Designing a Minibinder against a Lachnospiraceae Molecular Chaperone

The target was a molecular chaperone from an unclassified member of the Lachnospiraceae, a protein of the kind that helps other proteins fold; the sequence used may be only one of its domains. All structures and outcomes below were computed by a prediction model, not measured, and may not reflect real binding.

Target sequence: MEDIRTQQIEAVEVLKDYNERLVRSMKNIIPELEGDRKKDTDKFLDEIIKGINWEIGILNGTMELINEGEERVKKEEINGSILKLSKALEGKQDHEIATSLKETLPVFENFGKVAEEVLKLVK

The site lay mostly on target helices. Its nonpolar patches included Ile49, Ile56, Ile82 and Leu89, with the aromatic residues Tyr18, Phe44 and Trp54 nearby. Around them ran many acidic residues, among them Glu2, Glu10, Glu13, Glu32, Asp40 and Glu47, along with a few basic ones such as Arg21, Arg24 and Lys38.

The binder was a 63-residue minibinder with a long N-terminal loop, a first helix, a short connecting loop and a second helix. The first template was the starting design.

Starting design: MAKKKKKDYLELNLKGKTPDTEEEAIEFFKAFNERLGDKISLKEIKRSVRAQFEVVKHAKENQ

The predicted pose of the binder on its target:
């Protein structure tokens, strides 16, 4: 079994690769929620929610590596974005959810940049 | 004797559940990638699932 630092580096590699797909999925669902709904838009939204939770798990497990030497991700900023998105999802209004996803998007786009930066420093 | 402070950020509190097992997570990623139109190998999906489970497991054990 690899030590935790090696496992964290691999998880950040996985984060970098998956994050592009999650970001693209958020961009894709926004117009569906703004009027171009498909029969499976609700299922797709559920998958995006699970993907967000998946990335949060990686961030929880790799925060010490990601913020080694410099604070690259602020927990409070993430918590604020996640809370806003969660409230929009509980409201179940498509437009509000789309607006919240648009606000969430740059936060998750930043995770991809952070992952790339961290991998350059530790490789 | 488990008075460890919980980490300071939130998992989304939504109706959808985070997959509980590696098998559930693999099926989730298959469905997710299919909806995006991406062709990602089963090997790569398994690598992603296992990498995440390991660091999450470690984080929970040190809470």
């Amino acid at each position: 079994m690899e030590d935790i630092r090696t496992q964290q580096i691999e998880a950040v590699e996985v984060l970098k690769d998956y994050n592009e797909r999650l970001v693209r999925s958020m961009k894709n669902i926004i117009p569906e929620l703004e009027g171009d709904r498909k029969k499976d838009t609700d299922k797709f939204l559920d998958e995006i929610i699970k993907g967000i939770n998946w990335e949060i798990g990686i961030l929880n497990g790799t925060m010490e590596l990601i913020n080694e030497g410099e604070e690259r991700v602020k927990k409070e900023e993430i918590n604020g974005s996640i809370l806003k998105l969660s409230k929009a999802l509980e409201g179940k209004q498509d437009h509000e959810i789309a607006t919240s996803l648009k606000e969430t998007l740059p936060v998750f786009e930043n995770f991809g940049k952070v992952a790339e930066e961290v991998l350059k420093l530790v490789k | 004797m488990a008075k460890k402070k919980k980490k300071d950020y939130l998992e989304l509190n939504l109706k959808g559940k985070t997959p509980d097992t590696e098998e559930e997570a693999i099926e989730f990623f298959k469905a997710f990638n299919e909806r995006l139109g991406d062709k990602i190998s089963l090997k790569e999906i398994k690598r992603s699932v296992r990498a995440q489970f390991e660091v999450v497991k470690h984080a929970k054990e040190n809470q």

In its predicted complex, Leu12 and Leu14 of the binder's N-terminal loop rested on nonpolar target residues. Phe28, Phe29, Phe32 and Arg35 lined the first helix, and Arg47, Ala51, Gln52 and Val55 lined the second. Each mutant below was compared with the template of the moment.

1. Scored the p.Ala51Arg/p.His58Arg mutant; predicted effect on binding: detrimental. Both positions sat on the binder's second helix. Ala51 had packed against the target's Glu10 and Val14; Arg51 formed a salt bridge with Glu10 but lost Val14. His58 had rested on target Ile4, while Arg58 paired with Glu2 and touched Gln7. Binder Asn33 also lost its hydrogen bond to target Arg21. A long, charged side chain may have suited the small alanine's place poorly, though the pair was not separated. The starting design remained the template.

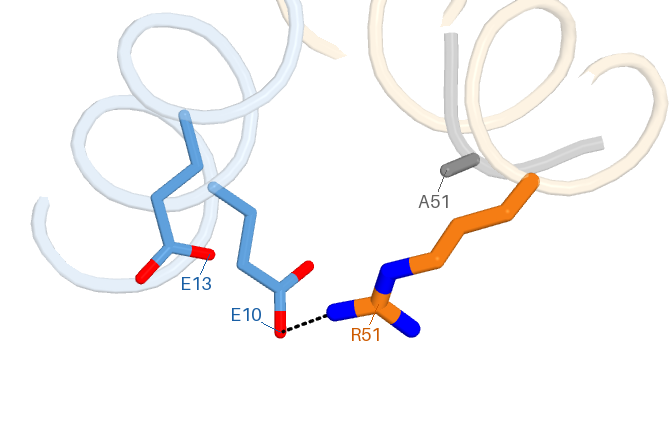
Close-up of p.Ala51Arg, with the old side chain in gray, the new one in orange and target residues Glu10 and Glu13 in blue. Throughout, dashed lines are the polar contacts of just the one model drawn; the description keeps to bonds found in a majority of the models.

2. With p.Tyr9Val/p.Ala59Ser in place, the binder was predicted to match the template. Tyr9, in the N-terminal loop, had packed on target Asn60; Val9 made only slight contact with Asn60 and Lys75. At position 59, near the end of the second helix, alanine and serine alike grazed the target's Asn60 and Gly61. Little contact was at stake at either position, which may be why little changed. The template was kept.

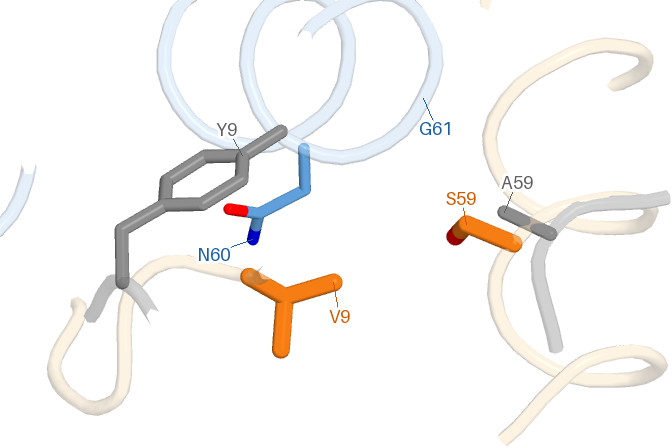
Close-up of p.Tyr9Val/p.Ala59Ser, with target residues Asn60 and Gly61.

3. For p.Leu10Val/p.Glu11Lys/p.Phe32Arg, the model expected binding to fall. In the N-terminal loop, Val10 packed on the target's Ile56, Lys75 and Ile78, where Leu10 had made only light contact, and Lys11 stayed at the margin, as Glu11 had. On the first helix, Phe32 had packed against target Tyr18, Arg21, Leu22, Ser25 and Glu47; Arg32 kept only Tyr18 and Arg21. Placing a positive charge beside target Arg21, with less nonpolar contact, was a plausible cause, but the three replacements were tested together. The template did not change.

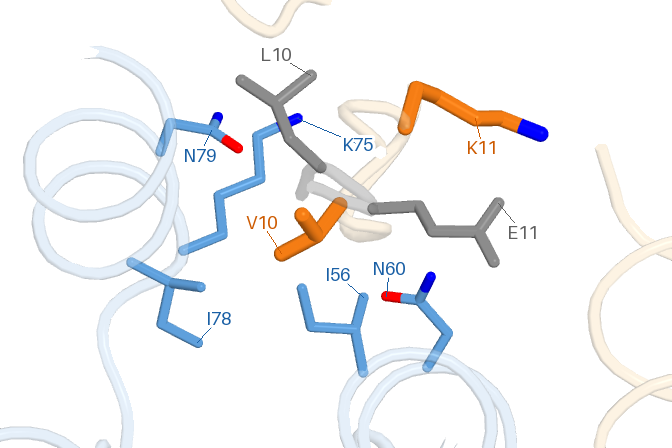
Close-up of p.Leu10Val/p.Glu11Lys, with target residues Ile56, Asn60, Lys75, Ile78 and Asn79.

4. The short version for p.His58Arg/p.Ala59Phe: likely better binding. Both residues sat near the end of the second helix. Arg58 kept the contact with target Ile4 that His58 had made, while Phe59 packed firmly on the target's Asn60 and Gly61, which Ala59 had only brushed. The larger aromatic side chain probably covered more of the target surface, though its share of the gain was not isolated. The gain came despite the loss of the hydrogen bond from binder Asn33 to target Arg21. This mutant became the new template.

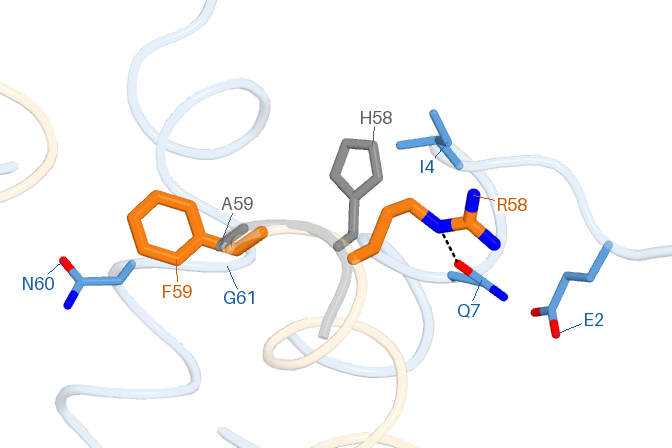
Close-up of p.His58Arg/p.Ala59Phe, with target residues Glu2, Ile4, Gln7, Asn60 and Gly61.

5. Logged p.Leu10Phe/p.Arg35Gln. Predicted affinity for the target: worsened. Leu10, in the N-terminal loop, had packed on the target's Leu59, Met63, Lys75 and Ile78; Phe10 held no steady contact. On the first helix, Arg35 had paired with target Glu32 and Asp40 and lain on Phe44. Gln35 kept Phe44 and a hydrogen bond to Asp40, but being uncharged it could form no salt bridge. Either loss might have contributed, and the test could not divide them. The template carried over unchanged.

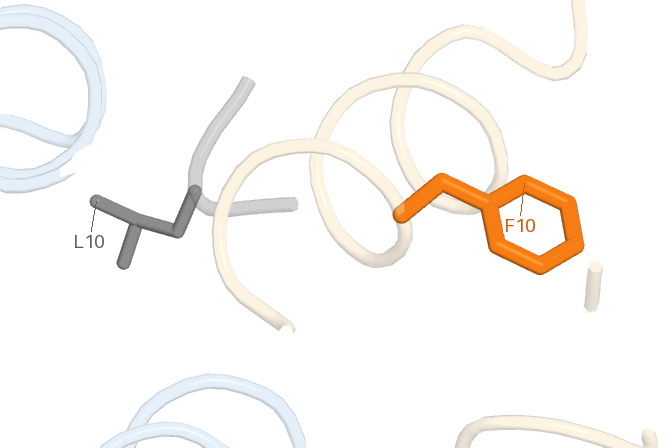
Close-up of p.Leu10Phe, with no target residue close enough to be drawn.

6. It would seem that p.Leu12Glu/p.Arg35Asn left predicted affinity for the target lower. Leu12, in the N-terminal loop, had packed on the target's Asn53, Ile56 and Ile82; Glu12 made no steady contact. Asn35, on the first helix, still packed on target Phe44 but lost the salt bridges of Arg35 to Glu32 and Asp40. A charged glutamate was probably a poor match for a patch containing two isoleucines, although the change at 35 could also have mattered. The mutant was set aside.

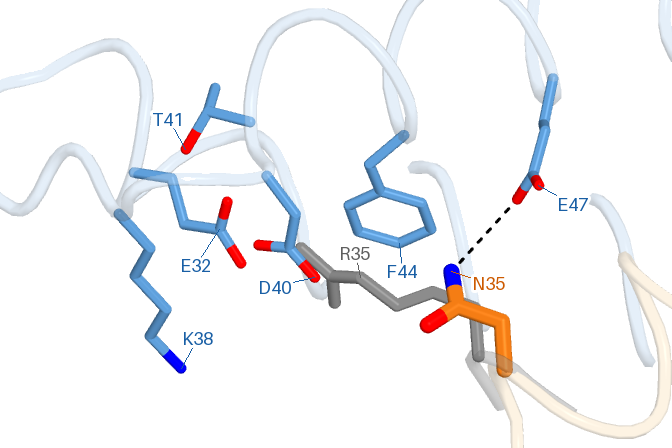
Close-up of p.Arg35Asn, with target residues Glu32, Lys38, Asp40, Thr41, Phe44 and Glu47.

7. Scored the p.Ala25Thr/p.Arg47Lys mutant; predicted effect on binding: inconsequential. Thr25, on the first helix, packed on target Trp54 just as Ala25 had. On the second helix, Arg47 had formed salt bridges with target Glu10 and Glu13, whereas Lys47 had no steady contact. Binder Gln52 gained a hydrogen bond to target Trp54, while Val49 and Phe53 lost their packing on it. The contacts did not show why losing two salt bridges cost so little. The template stayed in place.

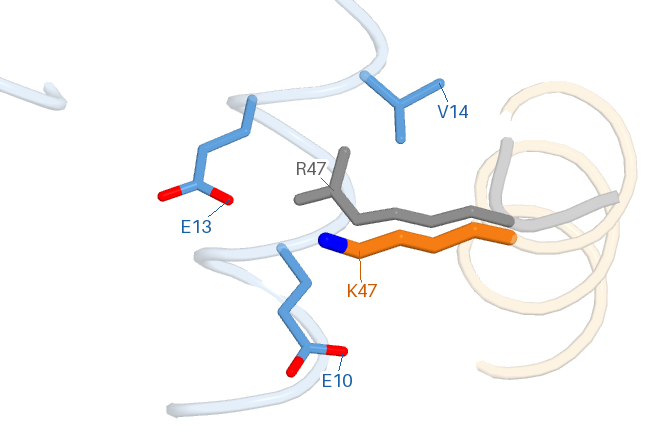
Close-up of p.Arg47Lys, with target residues Glu10, Glu13 and Val14.

8. With p.Thr18Pro/p.Arg35Ser in place, the binder was predicted to perform on a par with the template. At position 18, in the N-terminal loop, both residues touched target Asn53 only lightly. On the first helix, Ser35 gave up Arg35's salt bridges to target Glu32 and Asp40, kept Phe44 and formed a hydrogen bond to Glu47. Losing the charge at 35 was therefore not always costly in the predictions, and the contacts did not settle why this mutant held. It did not replace the template.

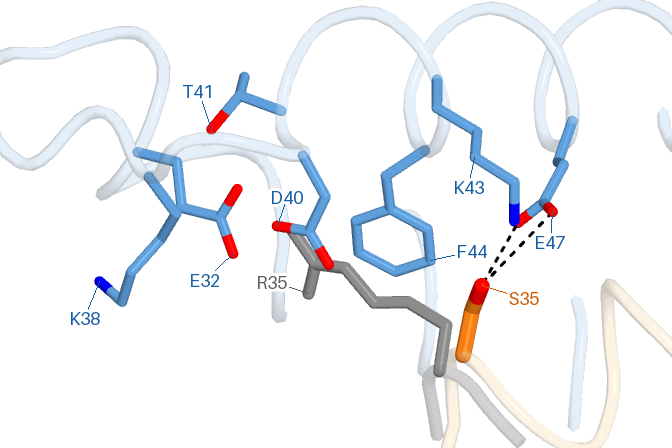
Close-up of p.Arg35Ser, with target residues Glu32, Lys38, Asp40, Thr41, Lys43, Phe44 and Glu47.

9. For p.Leu14Ile/p.Lys15Pro, the model expected binding to hold. Both positions lay in the N-terminal loop. Leu14 had packed on the target's Ile49, Ile52, Ile82, Leu85, Ser86 and Leu89; Ile14 kept Ile49 and Leu89 and added Glu90. Lys15 had only grazed target Ile49, and Pro15 made no steady contact. Since Ile14 was still nonpolar, it probably kept enough of the packing. The template went forward as before.

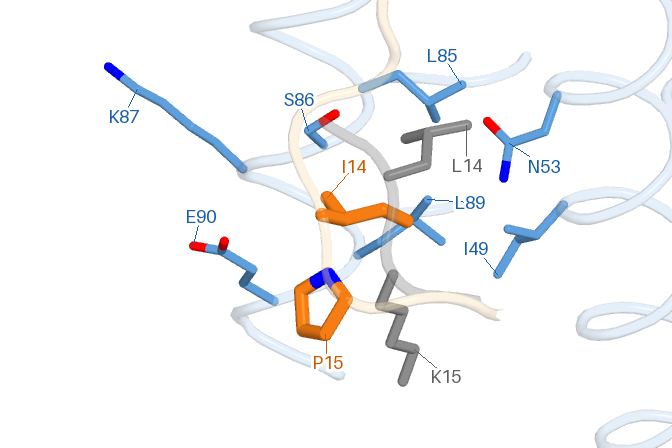
Close-up of p.Leu14Ile/p.Lys15Pro, with target residues Ile49, Asn53, Leu85, Ser86, Lys87, Leu89 and Glu90.

10. The short version for p.Lys15Leu/p.Ala31Ser/p.Glu54Arg: likely better binding. In the N-terminal loop, Leu15 packed on target Ile49 and Leu89, where Lys15 had barely made contact. On the first helix, Ser31 formed hydrogen bonds to target Lys43 and Glu47. On the second, Glu54 had sat near the like-charged Glu2 of the target; Arg54 instead formed salt bridges with Glu2 and Glu10. Exchanging repulsion for attraction was a likely help, but the three contributions were not separated. This mutant became the template.

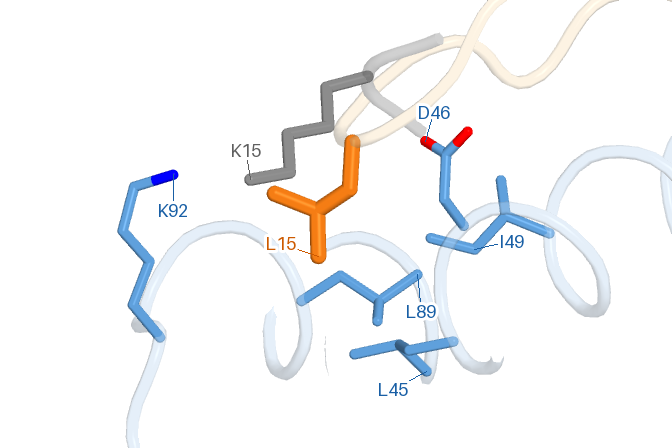
Close-up of p.Lys15Leu, with target residues Leu45, Asp46, Ile49, Leu89 and Lys92.

11. Logged p.Leu10Pro/p.Phe32Met/p.Arg47Gly. Predicted affinity for the target: maintained. The binder shifted on the target. In the N-terminal loop, Pro10 moved from Leu10's neighbor Ile56 to target Asp46, Ile49 and Lys50. On the first helix, Met32 kept Tyr18 and Ser25 and gained Glu47 and Ile48, but lost Arg21. Gly47, on the second helix, lost Arg47's salt bridges to target Glu10 and Glu13. New contacts from binder Asp8 and Tyr9 may have offset the losses, but with the whole pose moved, no single replacement could be judged. The template was retained.

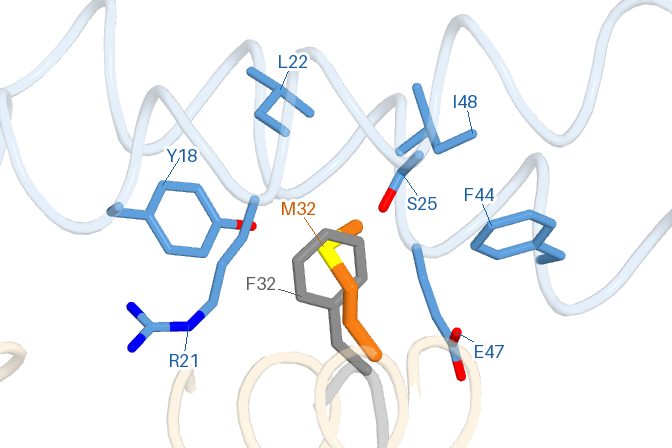
Close-up of p.Phe32Met, with target residues Tyr18, Arg21, Leu22, Ser25, Phe44, Glu47 and Ile48.

12. It would seem that p.Phe28Tyr/p.Phe29Leu left predicted affinity for the target higher. Both residues sat on the first helix. Tyr28 kept Phe28's packing on target Glu47 and Lys50 and added hydrogen bonds to Tyr18 and to the backbone of Glu47 and Gly51. Leu29 packed on target Tyr18 and Trp54, as Phe29 had. The polar hydroxyl of tyrosine, absent from phenylalanine, was the likeliest source of the gain, though the pair was tested together. The mutant was taken forward as the template.

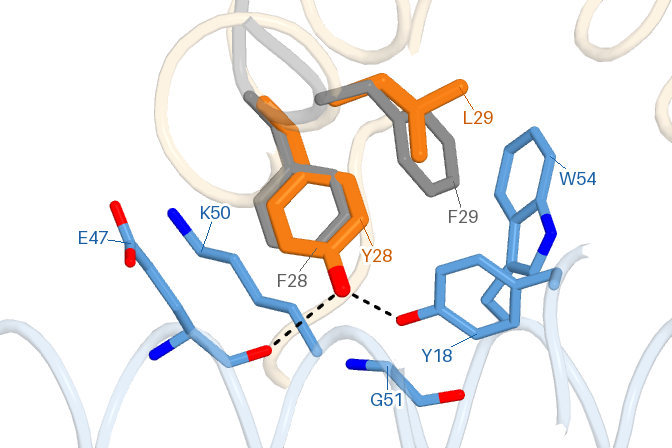
Close-up of p.Phe28Tyr/p.Phe29Leu, with target residues Tyr18, Glu47, Lys50, Gly51 and Trp54.

13. Scored the p.Lys4Arg/p.Glu11Lys/p.Leu12Ser mutant; predicted effect on binding: inconsequential. All three positions were in the N-terminal loop. Arg4 came only lightly near target Lys75, where Lys4 had made no steady contact. Lys11 lost the backbone hydrogen bond that Glu11 had made to target Asn79, and Ser12 lost Leu12's packing on Ile82. Binder Phe53 regained contact with target Trp54, but whether that compensated was unclear. The template stood.

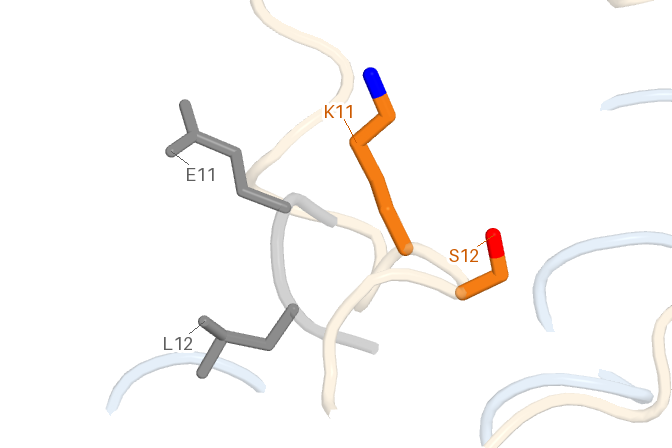
Close-up of p.Glu11Lys/p.Leu12Ser, with no target residue close enough to be drawn.

14. With p.Leu15Lys/p.Arg54Ala in place, the binder was predicted to do as well as the template. Lys15, in the N-terminal loop, lost Leu15's packing on target Leu89. On the second helix, Ala54 lost Arg54's salt bridges to target Glu2 and Glu10 but still packed on Gln7. Alanine carries no charge, so it at least brought no repulsion toward those glutamates. Neither Leu15 nor Arg54 looked indispensable here. The template was not replaced.

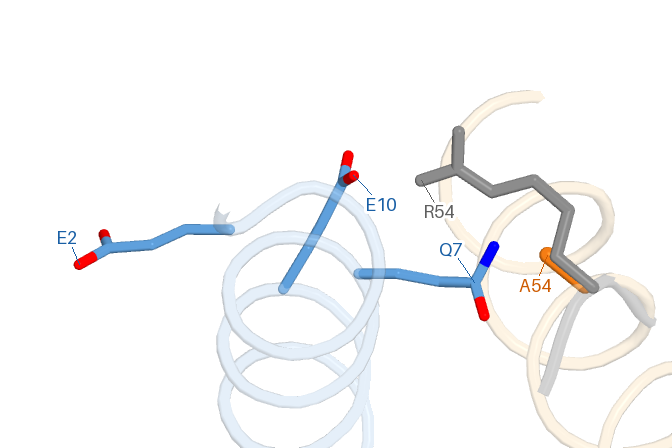
Close-up of p.Arg54Ala, with target residues Glu2, Gln7 and Glu10.

15. For p.Glu11Lys/p.Leu12Ser, the model expected binding to hold. Both positions lay in the N-terminal loop. Lys11 kept the hydrogen bond from the binder's backbone to target Asn79, a bond that does not use the side chain, which may be why the swap was tolerated. Ser12 packed on target Ile56 in place of Leu12's Ile82. Elsewhere, binder Tyr9 gained a hydrogen bond to target Glu64, while Leu14 lost its packing on Ile49. The template remained in use.

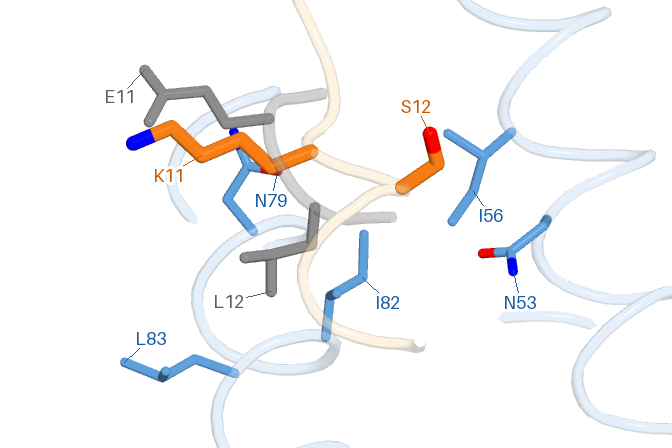
Close-up of p.Glu11Lys/p.Leu12Ser, with target residues Asn53, Ile56, Asn79, Ile82 and Leu83.

16. The short version for p.Tyr28Phe/p.Val55Ala: likely worse binding. On the first helix, Phe28 still packed on target Glu47 and Lys50, and added Gly51 and Trp54, but lost all of Tyr28's hydrogen bonds. On the second helix, Val55 had packed on the target's Gln8, Ala11, Gly61 and Thr62; the smaller Ala55 kept only Gly61. Lost hydrogen bonding and lost nonpolar bulk were both credible causes, and the test did not separate them. The template was left as it was.

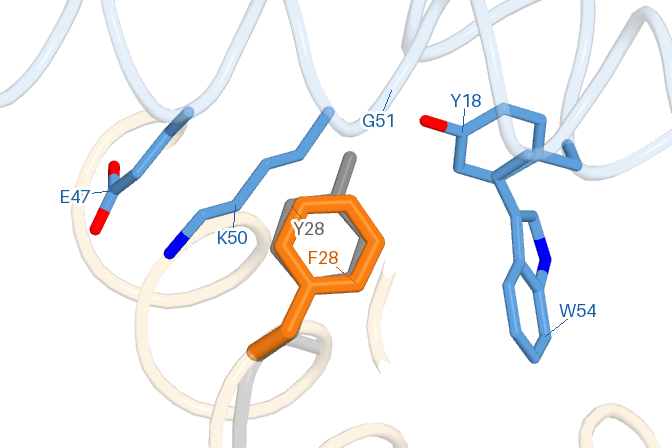
Close-up of p.Tyr28Phe, with target residues Tyr18, Glu47, Lys50, Gly51 and Trp54.

17. Logged p.Leu12Ser/p.Glu34Lys/p.Ile40Val. Predicted affinity for the target: maintained. In the N-terminal loop, Ser12 only skimmed target Ile56, having lost Leu12's packing on Ile82. Position 34, on the first helix, had no steady contact before or after. Val40, in the connecting loop, touched target Arg21 more lightly than Ile40 had. These positions probably carried little of the binding, since their contacts were few to begin with. The template was unchanged.

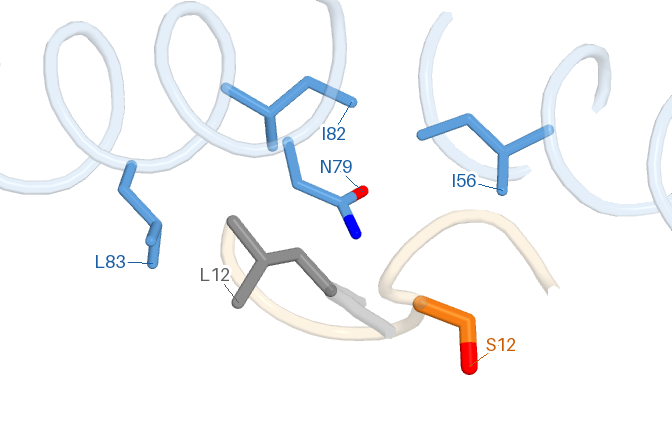
Close-up of p.Leu12Ser, with target residues Ile56, Asn79, Ile82 and Leu83.

The best design overall was the p.Phe28Tyr/p.Phe29Leu mutant of paragraph 12, which also carried the replacements adopted in paragraphs 4 and 10. It was predicted to bind far better than the starting design, with a confidently predicted interface.

Best design: MAKKKKKDYLELNLLGKTPDTEEEAIEYLKSFNERLGDKISLKEIKRSVRAQFRVVKRFKENQ

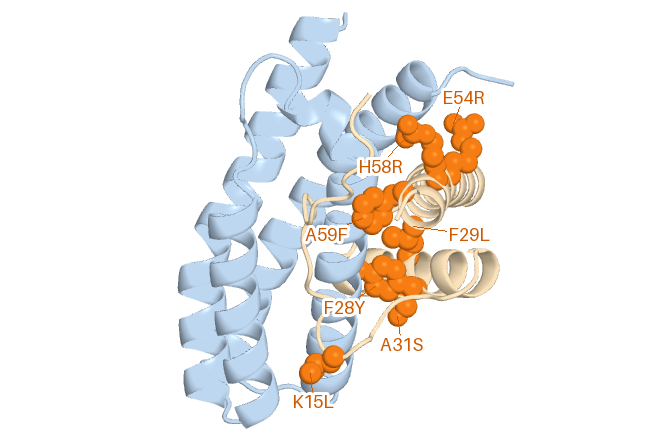
The whole final complex, with the target in pale blue, the binder in pale orange and the side chains that differ from the starting design as orange spheres.

What this target wants from a binder, as far as the predictions show, is nonpolar packing framed by well-placed polar and positive groups. On the first helix, the predictions favor tyrosine at 28, where hydrogen bonding accompanied the gain and its loss accompanied a decline, though each time with a second replacement. Leucine at 29 kept the contacts with target Tyr18 and Trp54. An aromatic or other nonpolar residue seems best at 32; arginine there appeared only in a weaker mutant. Arginine at 35 suits the target's Glu32 and Asp40, yet serine was tolerated, so its value remains uncertain.

On the second helix, the predictions favor a small residue at 51, a nonpolar one with some bulk at 55, and phenylalanine at 59. Arginine at 54 suits the acidic surroundings better on paper than glutamate, but alanine did as well. Arginine at 47 also appears replaceable.

In the N-terminal loop, leucine or isoleucine serves at 14, while leucine at 15 is helpful at most. Position 12 accepted serine three times, always with other changes, but glutamate there accompanied a loss. The main things to avoid are acidic side chains against the isoleucine patch or near target Glu2, positive charge beside target Arg21, and bulk at position 51. Most of these lessons come from combined replacements, so each is best retested alone.